# Fitting a minibinder to a DUF600 family protein

The starting design is a 67-residue minibinder that pairs its strands with those of a DUF600 family protein from Thalassolituus maritimus.

Target sequence: MVNMSLTVDQIYEKIADNIVSSIDQKWEAAFIDFLYFGDAAEYKGTYIPEDGSEKTEFKVGYKNYKLLKELNLLTSTTQEPWNHARYVLSHNGEFSVTFEWDQDLTDEIEANS

Starting design: DPYYLYRPDNPEPVPRERRPYSPDRRLTITYRMTPIGGEDAYGNPKRFRLVEELGVTRSYRRRRRRQ

The predicted pose of the binder on its target:
């Protein structure tokens, strides 16, 4: 039997699909910021409307949280850990993901535990 | 620009004041996707397919010695 888990590429594609389904207007670029604490997360979704109006929030939702949690499990290692990811999708399909390690965030979480 | 705290067992997000930070490490991976499946009611691509990795950038911000 094969353990069918999502690949990193599939996670990126599913996040992109979910972003599109969550935005109710024509957009130019969309962003997700994801901070991962292990048993909780902080996240924010925003997009730039194509009509030139100001940056607008969209709900990231539980389905994207699950995907980003899985992404952390697949890509965050002891040698290259991350606790902050930024996902950027342009309407033409270009996208980037930025993984960051923020020690101040880690220290804050442990101080409050 | 506040972030919102979300826990899986708590449906109400809690605003959290964003703090300035300097991450120790940053890794950026850039990809090309292509739109598939036509457009939605707003004219946006419905779905994307990942085509290729375009580039990877790494940076390290922390210096151990200050003097």
């Amino acid at each position: 039997m094969v353990n069918m888990s999502l690949t990193v590429d599939q996670i990126y594609e599913k996040i992109a699909d979910n972003i599109v389904s969550s935005i109710d207007q024509k957009w130019e670029a969309a962003f997700i910021d994801f901070l991962y604490f292990g048993d909780a997360a902080e996240y924010k979704g925003t997009y730039i409307p194509e009509d030139g109006s100001e940056k607008t929030e969209f709900k990231v939702g539980y389905k994207n949280y699950k995907l980003l949690k899985e992404l952390n499990l697949l890509t965050s290692t002891t040698q290259e850990p991350w606790n902050h990811a930024r996902y950027v999708l342009s309407h033409n399909g270009e996208f980037s993901v930025t993984f960051e390690w923020d020690q101040d965030l880690t220290d804050e979480i442990e101080a409050n535990s | 620009d506040p972030y919102y705290l979300y826990r899986p067992d708590n449906p109400e997000p809690v605003p959290r004041e964003r703090r300035p930070y300097s991450p120790d490490r940053r890794l950026t991976i850039t990809y090309r996707m292509t739109p598939i499946g036509g457009e939605d009611a707003y004219g946006n691509p419905k779905r994307f397919r990942l085509v290729e990795e375009l580039g990877v950038t790494r940076s390290y911000r922390r210096r151990r010695r200050r003097q």

The binder's first strand makes backbone hydrogen bonds with target Ala41 and Tyr43, while its third runs alongside target Gly93 to Trp101. Binder Tyr31, Met33, Phe48 and Leu50 cover a largely hydrophobic patch that includes target Tyr12, Ala16, Leu89 and Phe95.

All structures and binding effects here are computed, not measured. Each step swaps binder residues in the current lead, the best design so far.

## The first strand and the loops

Problem. Suppose Pro8Asp and Thr30Tyr are present. Is the design predicted to be a poorer binder?

Solution. No, a better one. Binder Pro8 rests against target Tyr65. Aspartate hydrogen-bonds to that tyrosine, forms a salt bridge with target Lys69 and gains a backbone bond to target Asp39, plausibly using the amide hydrogen that proline lacks. Binder position 30 touches target Ser96 either way. Neither swap can be credited alone, and both enter the current lead.

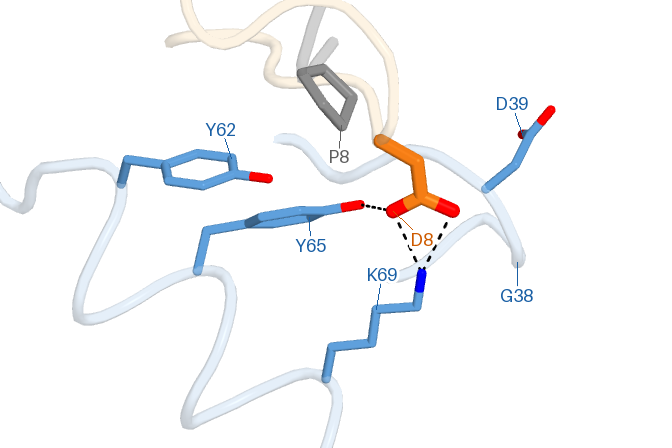
Pro8Asp near target Asp39, Tyr65 and Lys69, with the old side chain gray, the new one orange and target residues blue. Dashes in these pictures mark polar contacts in a single prediction; the discussion ignores those that don't recur across predictions.

Problem. Should the variant with Gly43Glu, Arg58Ala and Arg66Lys be considered a downgrade?

Solution. Yes, a large predicted downgrade. Binder Arg58 and Arg66 lose their salt bridges to target Glu80 and Asp104, even though lysine retains a positive charge. Binder position 43 only grazes target Lys26, before and after. The lost charge pairs are a plausible cause, and the lead stands.

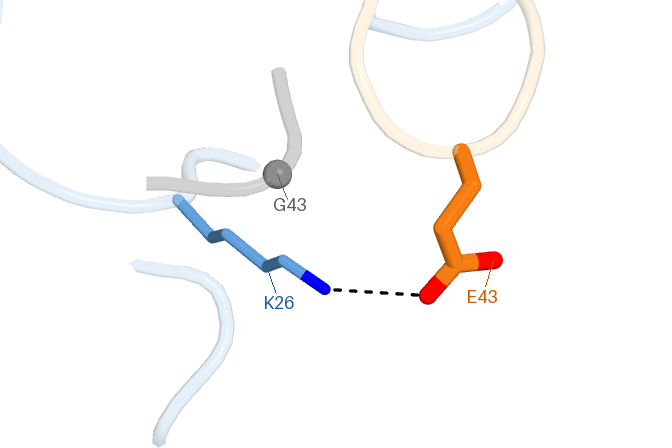
Gly43Glu beside target Lys26, with the old binder overlaid on the new pose.

Problem. Is Tyr6Leu likely to hurt the interaction?

Solution. No, it is predicted to help. Leucine keeps the backbone bond to target Ala41 and the contacts with target Tyr43, Tyr62 and Tyr65, giving up only Gly61. A smaller aliphatic group may settle more comfortably among these rings. The swap joins the lead.

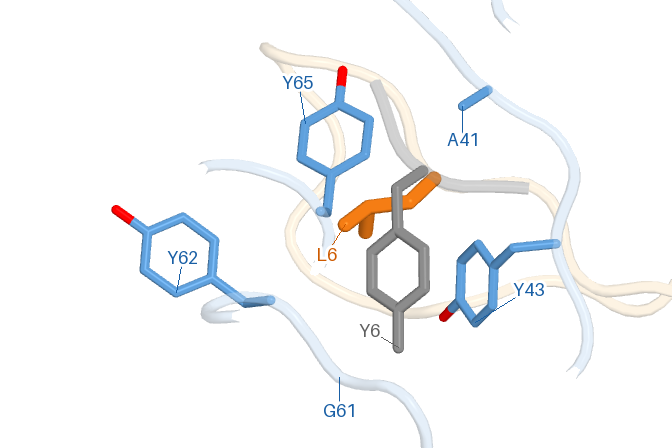
Tyr6Leu among target Tyr43, Tyr62 and Tyr65.

Problem. Would Asp8Ser, Tyr21Glu and Arg47Lys set this binder back?

Solution. Yes, predicted binding worsens. Binder Ser8 holds target Asp39 but releases Tyr65 and Lys69. Binder Tyr21 lies against target His84, Glu100, Asp102 and Leu105, whereas glutamate hardly reaches this patch, perhaps repelled by its acids. Binder Lys47 preserves the salt bridge to target Asp17, so suspicion falls on the other swaps. None is kept.

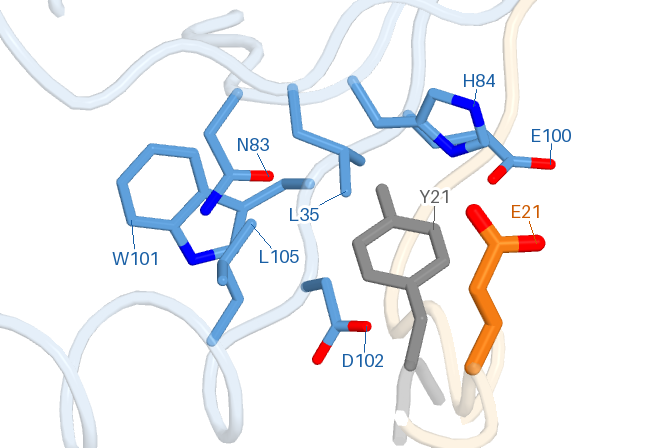
Tyr21Glu near target His84, Glu100, Asp102 and Leu105.

## The strands and the hydrophobic patch

Problem. Are Asp24Tyr, Phe48Leu and Leu50Ile together favourable for binding?

Solution. No, they are predicted to be strongly unfavourable. Binder Phe48 spans target Ala16, Val20, Trp27, Leu89, His91 and Gly93. Of these, leucine retains only Leu89, suggesting an underfilled patch. Binder Tyr24 leans on target Trp101 but loses aspartate's hydrogen bond to the backbone of target Gln103. Binder Ile50 keeps leucine's partners. The lead is unchanged.

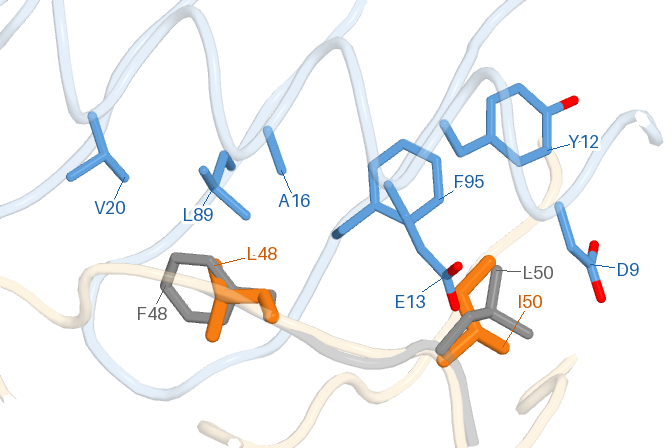
Phe48Leu and Leu50Ile near target Tyr12, Ala16, Leu89 and Phe95.

Problem. Suppose the lead carries Arg7Leu and Leu27His. Does it become a poorer binder?

Solution. Yes, a far poorer one by prediction. Binder position 7 lets go of target Ala40. Binder His27 keeps the backbone bond to target Phe99 and now nestles against it, but the pose shifts and binder Asp1 loses its salt bridge to target Lys44. Either swap could be responsible, and both are dropped.

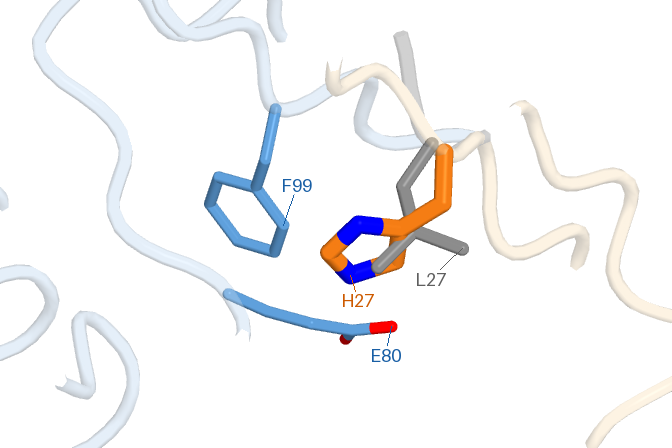
Leu27His near target Glu80 and Phe99.

Problem. Does the variant with Tyr3Phe and Ile29Glu count as a downgrade?

Solution. Yes, it is a computed downgrade. Binder Phe3 keeps tyrosine's neighbours and adds target Leu35. Binder Glu29 retains the backbone bond to target Val97 but trades isoleucine's packing there for a hydrogen bond to target Tyr12. Placing a charge beside valine may cost more than that bond repays. The lead stays.

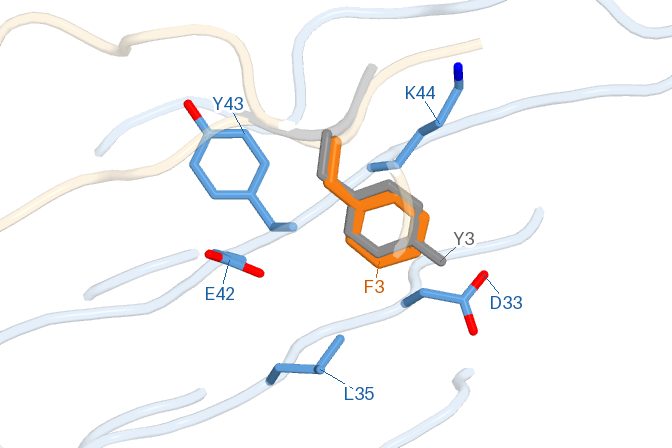
Tyr3Phe near target Asp33, Leu35 and Lys44.

Problem. Is Leu50Ile alone likely to hurt the interaction?

Solution. No, the modelled interaction stays about the same. The isomer still touches target Asp9, Tyr12 and Glu13, though no longer Phe95. This suggests that the earlier loss with Asp24Tyr and Phe48Leu owes more to one or both of those swaps. The lead keeps Leu50.

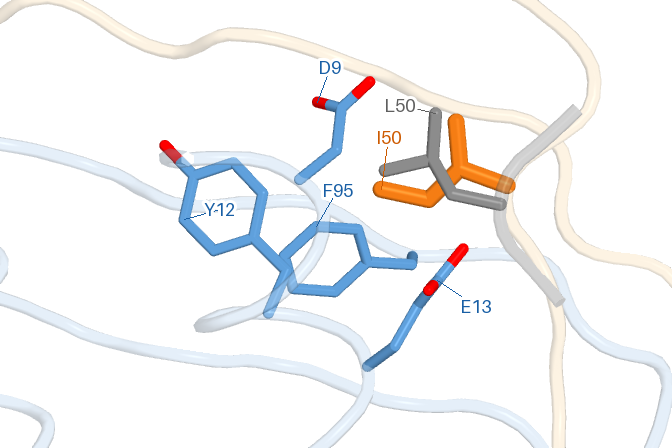
Leu50Ile near target Asp9, Tyr12, Glu13 and Phe95.

Problem. Would Leu6Tyr with Asp24Ile be a step backward?

Solution. Yes, computed binding worsens. Binder Tyr6 regains target Gly61, but this reverses a swap that helps on its own. Binder Ile24 exchanges the hydrogen bond to target Gln103 for contact with Trp101, which may add to the cost. Neither is adopted.

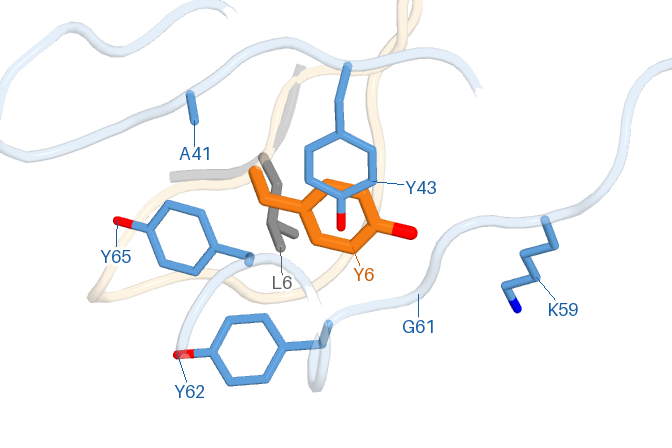
Leu6Tyr among target Tyr43, Gly61, Tyr62 and Tyr65.

Problem. Is Tyr4Trp with Arg49Thr a favourable change?

Solution. It is predicted to be neutral. Like tyrosine, binder Trp4 lies against target Tyr43 and hydrogen-bonds to Glu57, so either aromatic donor seems to serve. Binder Thr49 hydrogen-bonds to target Glu13, which arginine only brushes, yet the pair brings no clear gain and is left out.

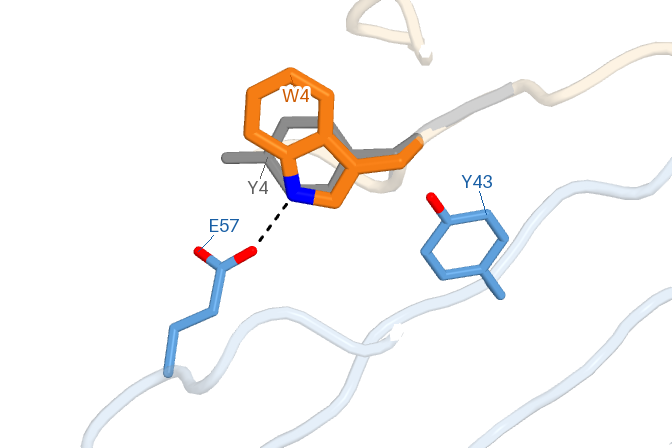
Tyr4Trp beside target Tyr43 and Glu57.

## Around target Tyr43

Problem. Suppose Leu6Val, Pro35Ser and Asn44Tyr are introduced. Is the result a poorer binder?

Solution. Yes, it is expected to be poorer. Binder Val6 keeps leucine's partners, and Ser35 loses only a faint contact with target Asn92. Binder Asn44 hydrogen-bonds to the backbone of target Gln25 and Trp27; tyrosine gives up the Gln25 bond and reaches target His91. Meanwhile binder Phe48 loses target Trp27 and His91, possibly crowded by the new ring. The lead stands.

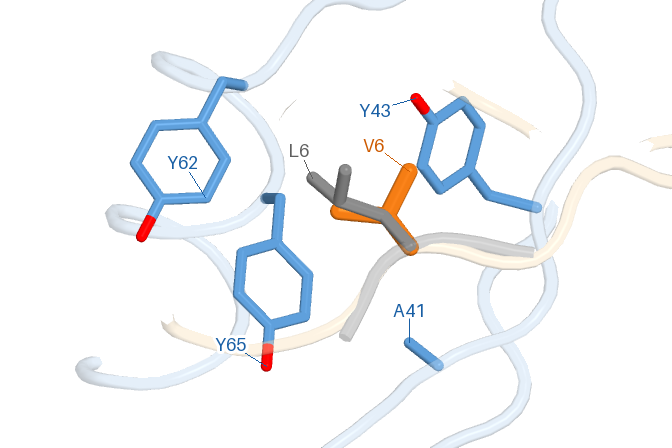
Leu6Val among target Tyr43, Tyr62 and Tyr65.

Problem. Should we regard Tyr4Arg as a downgrade from the current lead?

Solution. Yes, a predicted downgrade. Arginine stays paired with target Tyr43 and replaces tyrosine's packing and hydrogen bond at target Glu57 with a salt bridge. A rigid ring may be worth more here than a charge on a flexible chain. The binder keeps Tyr4.

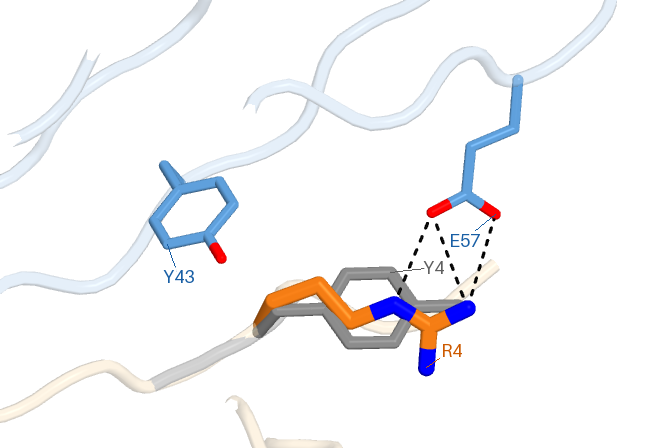
Tyr4Arg beside target Tyr43 and Glu57.

Problem. Could Tyr3Lys hurt the interaction?

Solution. Yes, it is predicted to hurt. Binder Tyr3 lies across target Asp33, Glu42, Tyr43 and Lys44, while lysine finds no lasting partner despite the nearby acids. Binder Asp1 and Tyr4 also lose polar links, suggesting that the ring steadies this end of the strand. Tyrosine stays.

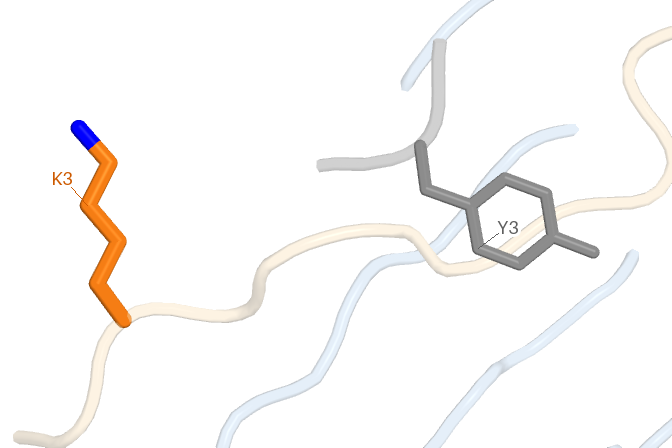
Tyr3Lys with the old binder overlaid on the new pose and no target residue near enough to draw.

## The patch and the strand edges

Problem. Would Phe48Tyr move this binder backward?

Solution. No, the prediction is more like standing still. Tyrosine covers most of the same patch, losing target Trp27 while hydrogen-bonding to the backbone of target His91. These changes may offset each other, and the swap is not taken up.

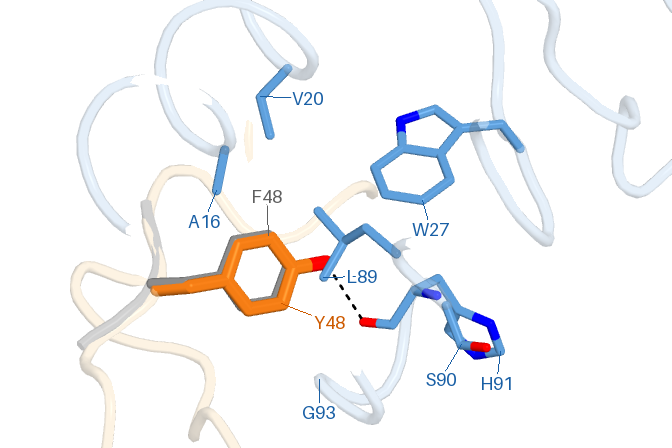
Phe48Tyr near target Val20, Trp27, Leu89 and His91.

Problem. Is Tyr31Asp favourable for binding the target?

Solution. No, it is computed to be very unfavourable. Binder Tyr31 presses against target Tyr12 and Phe95 and pairs with the latter's backbone. Aspartate loses all of this and merely skims target His91. A short, charged group probably cannot replace a ring in this aromatic cluster. The lead retains tyrosine.

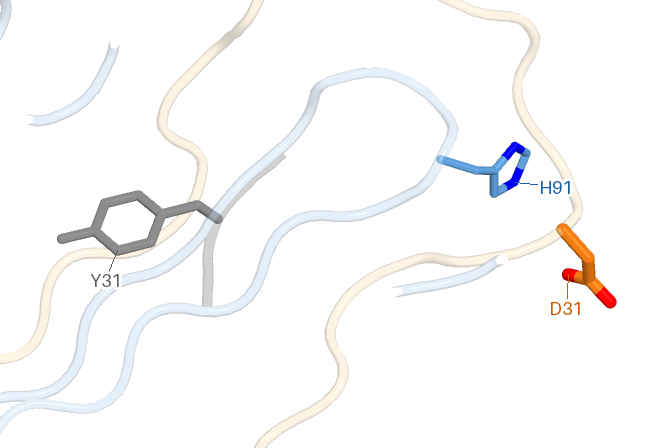
Tyr31Asp near target His91, with the old binder overlaid on the new pose.

Problem. Suppose Pro2Asp is present. Is the design a poorer binder?

Solution. No, it is predicted to be about as good as before. Both residues hydrogen-bond to target Lys44 through their own backbone, which may explain why the side chain matters little. Proline remains.

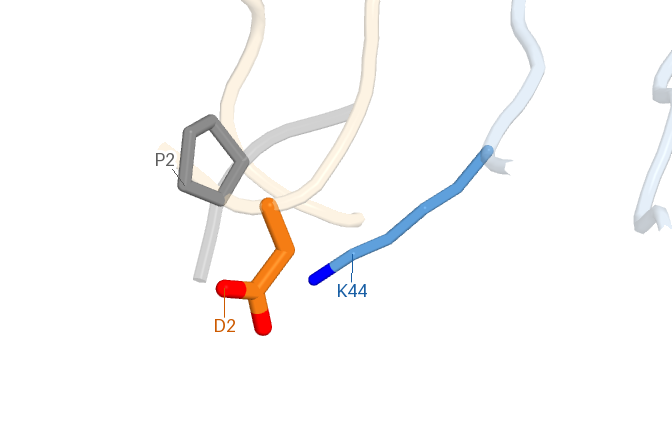
Pro2Asp beside target Lys44.

Problem. Is the variant with Leu6Phe and Asp24Tyr a downgrade?

Solution. Yes, a severe one in the prediction. Binder Phe6 reaches target Gly61 as tyrosine does, and binder Tyr24 again trades the bond to target Gln103 for contact with Trp101. Both features recur in poorer variants, but the contacts do not explain the size of this loss. The lead holds.

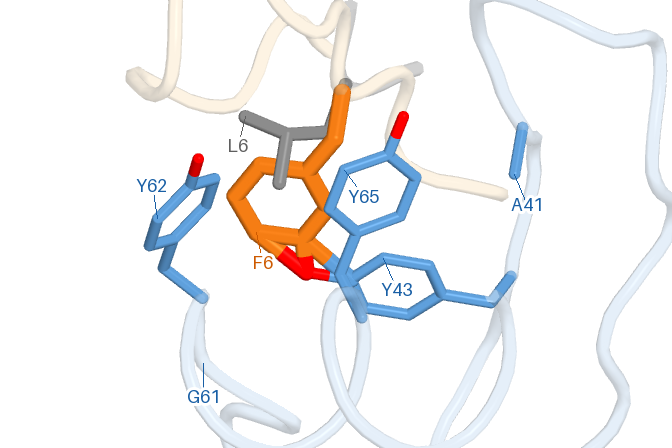
Leu6Phe among target Tyr43, Gly61, Tyr62 and Tyr65.

Problem. Are Arg16Val, Asp24Glu and Phe48Trp likely to hurt the interaction?

Solution. No, together they are predicted to help. Binder Val16 sits against target Glu42, which arginine scarcely touches in the current lead. Binder Glu24 preserves the bond to target Gln103, although it approaches the like charge of target Asp102. Binder Trp48 covers target Ala16, Leu89, His91 and Gly93 but loses Val20 and Trp27. These mixed changes do not reveal the source of the gain. All three swaps are carried forward.

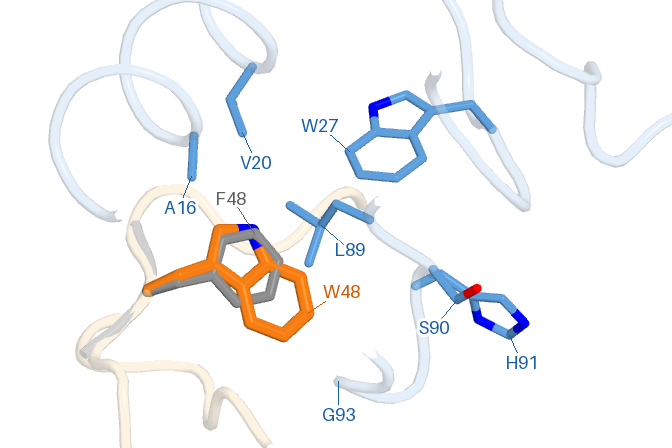
Phe48Trp near target Ala16, Leu89, His91 and Gly93.

## The whole interface

The best design combines Tyr6Leu, Pro8Asp, Arg16Val, Asp24Glu, Thr30Tyr and Phe48Trp. It is predicted to be far better than the start, with a confidently modelled interface.

Final design: DPYYLLRDDNPEPVPVERRPYSPERRLTIYYRMTPIGGEDAYGNPKRWRLVEELGVTRSYRRRRRRQ

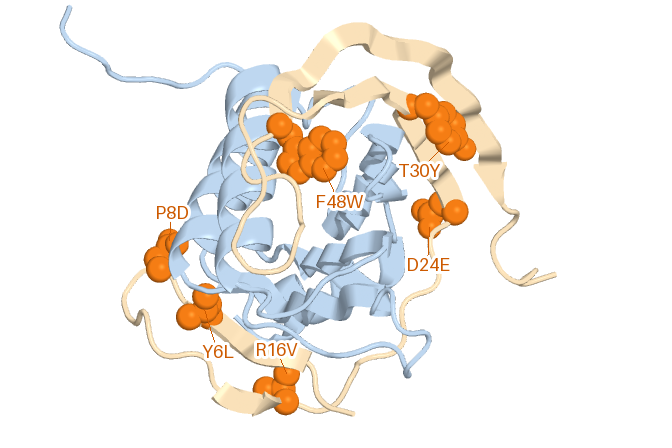
The final complex, with the target pale blue, the binder pale orange and side chains that differ from the start as orange spheres.

The predictions favour backbone pairing along both target strands, supported by well-fitted side chains. On the binder's first strand, that means aromatics at positions 3 and 4 and leucine at 6, facing the target's tyrosines. Aspartate at 8 appears to suit target Tyr65 and Lys69.

Over the hydrophobic patch, they favour tyrosine at binder position 31, an aromatic at 48, and leucine or isoleucine at 50. Evidence from combined swaps, which is less certain, supports binder Tyr21, Ile29 and Asn44, an acid at 24 that reaches target Gln103, and arginines facing target Glu80 and Asp104.

The predictions argue against replacing the rings at binder positions 3, 4 and 31 with charged residues, and against a ring at 6. More tentatively, they disfavour tyrosine or isoleucine at 24 and the smaller leucine at 48.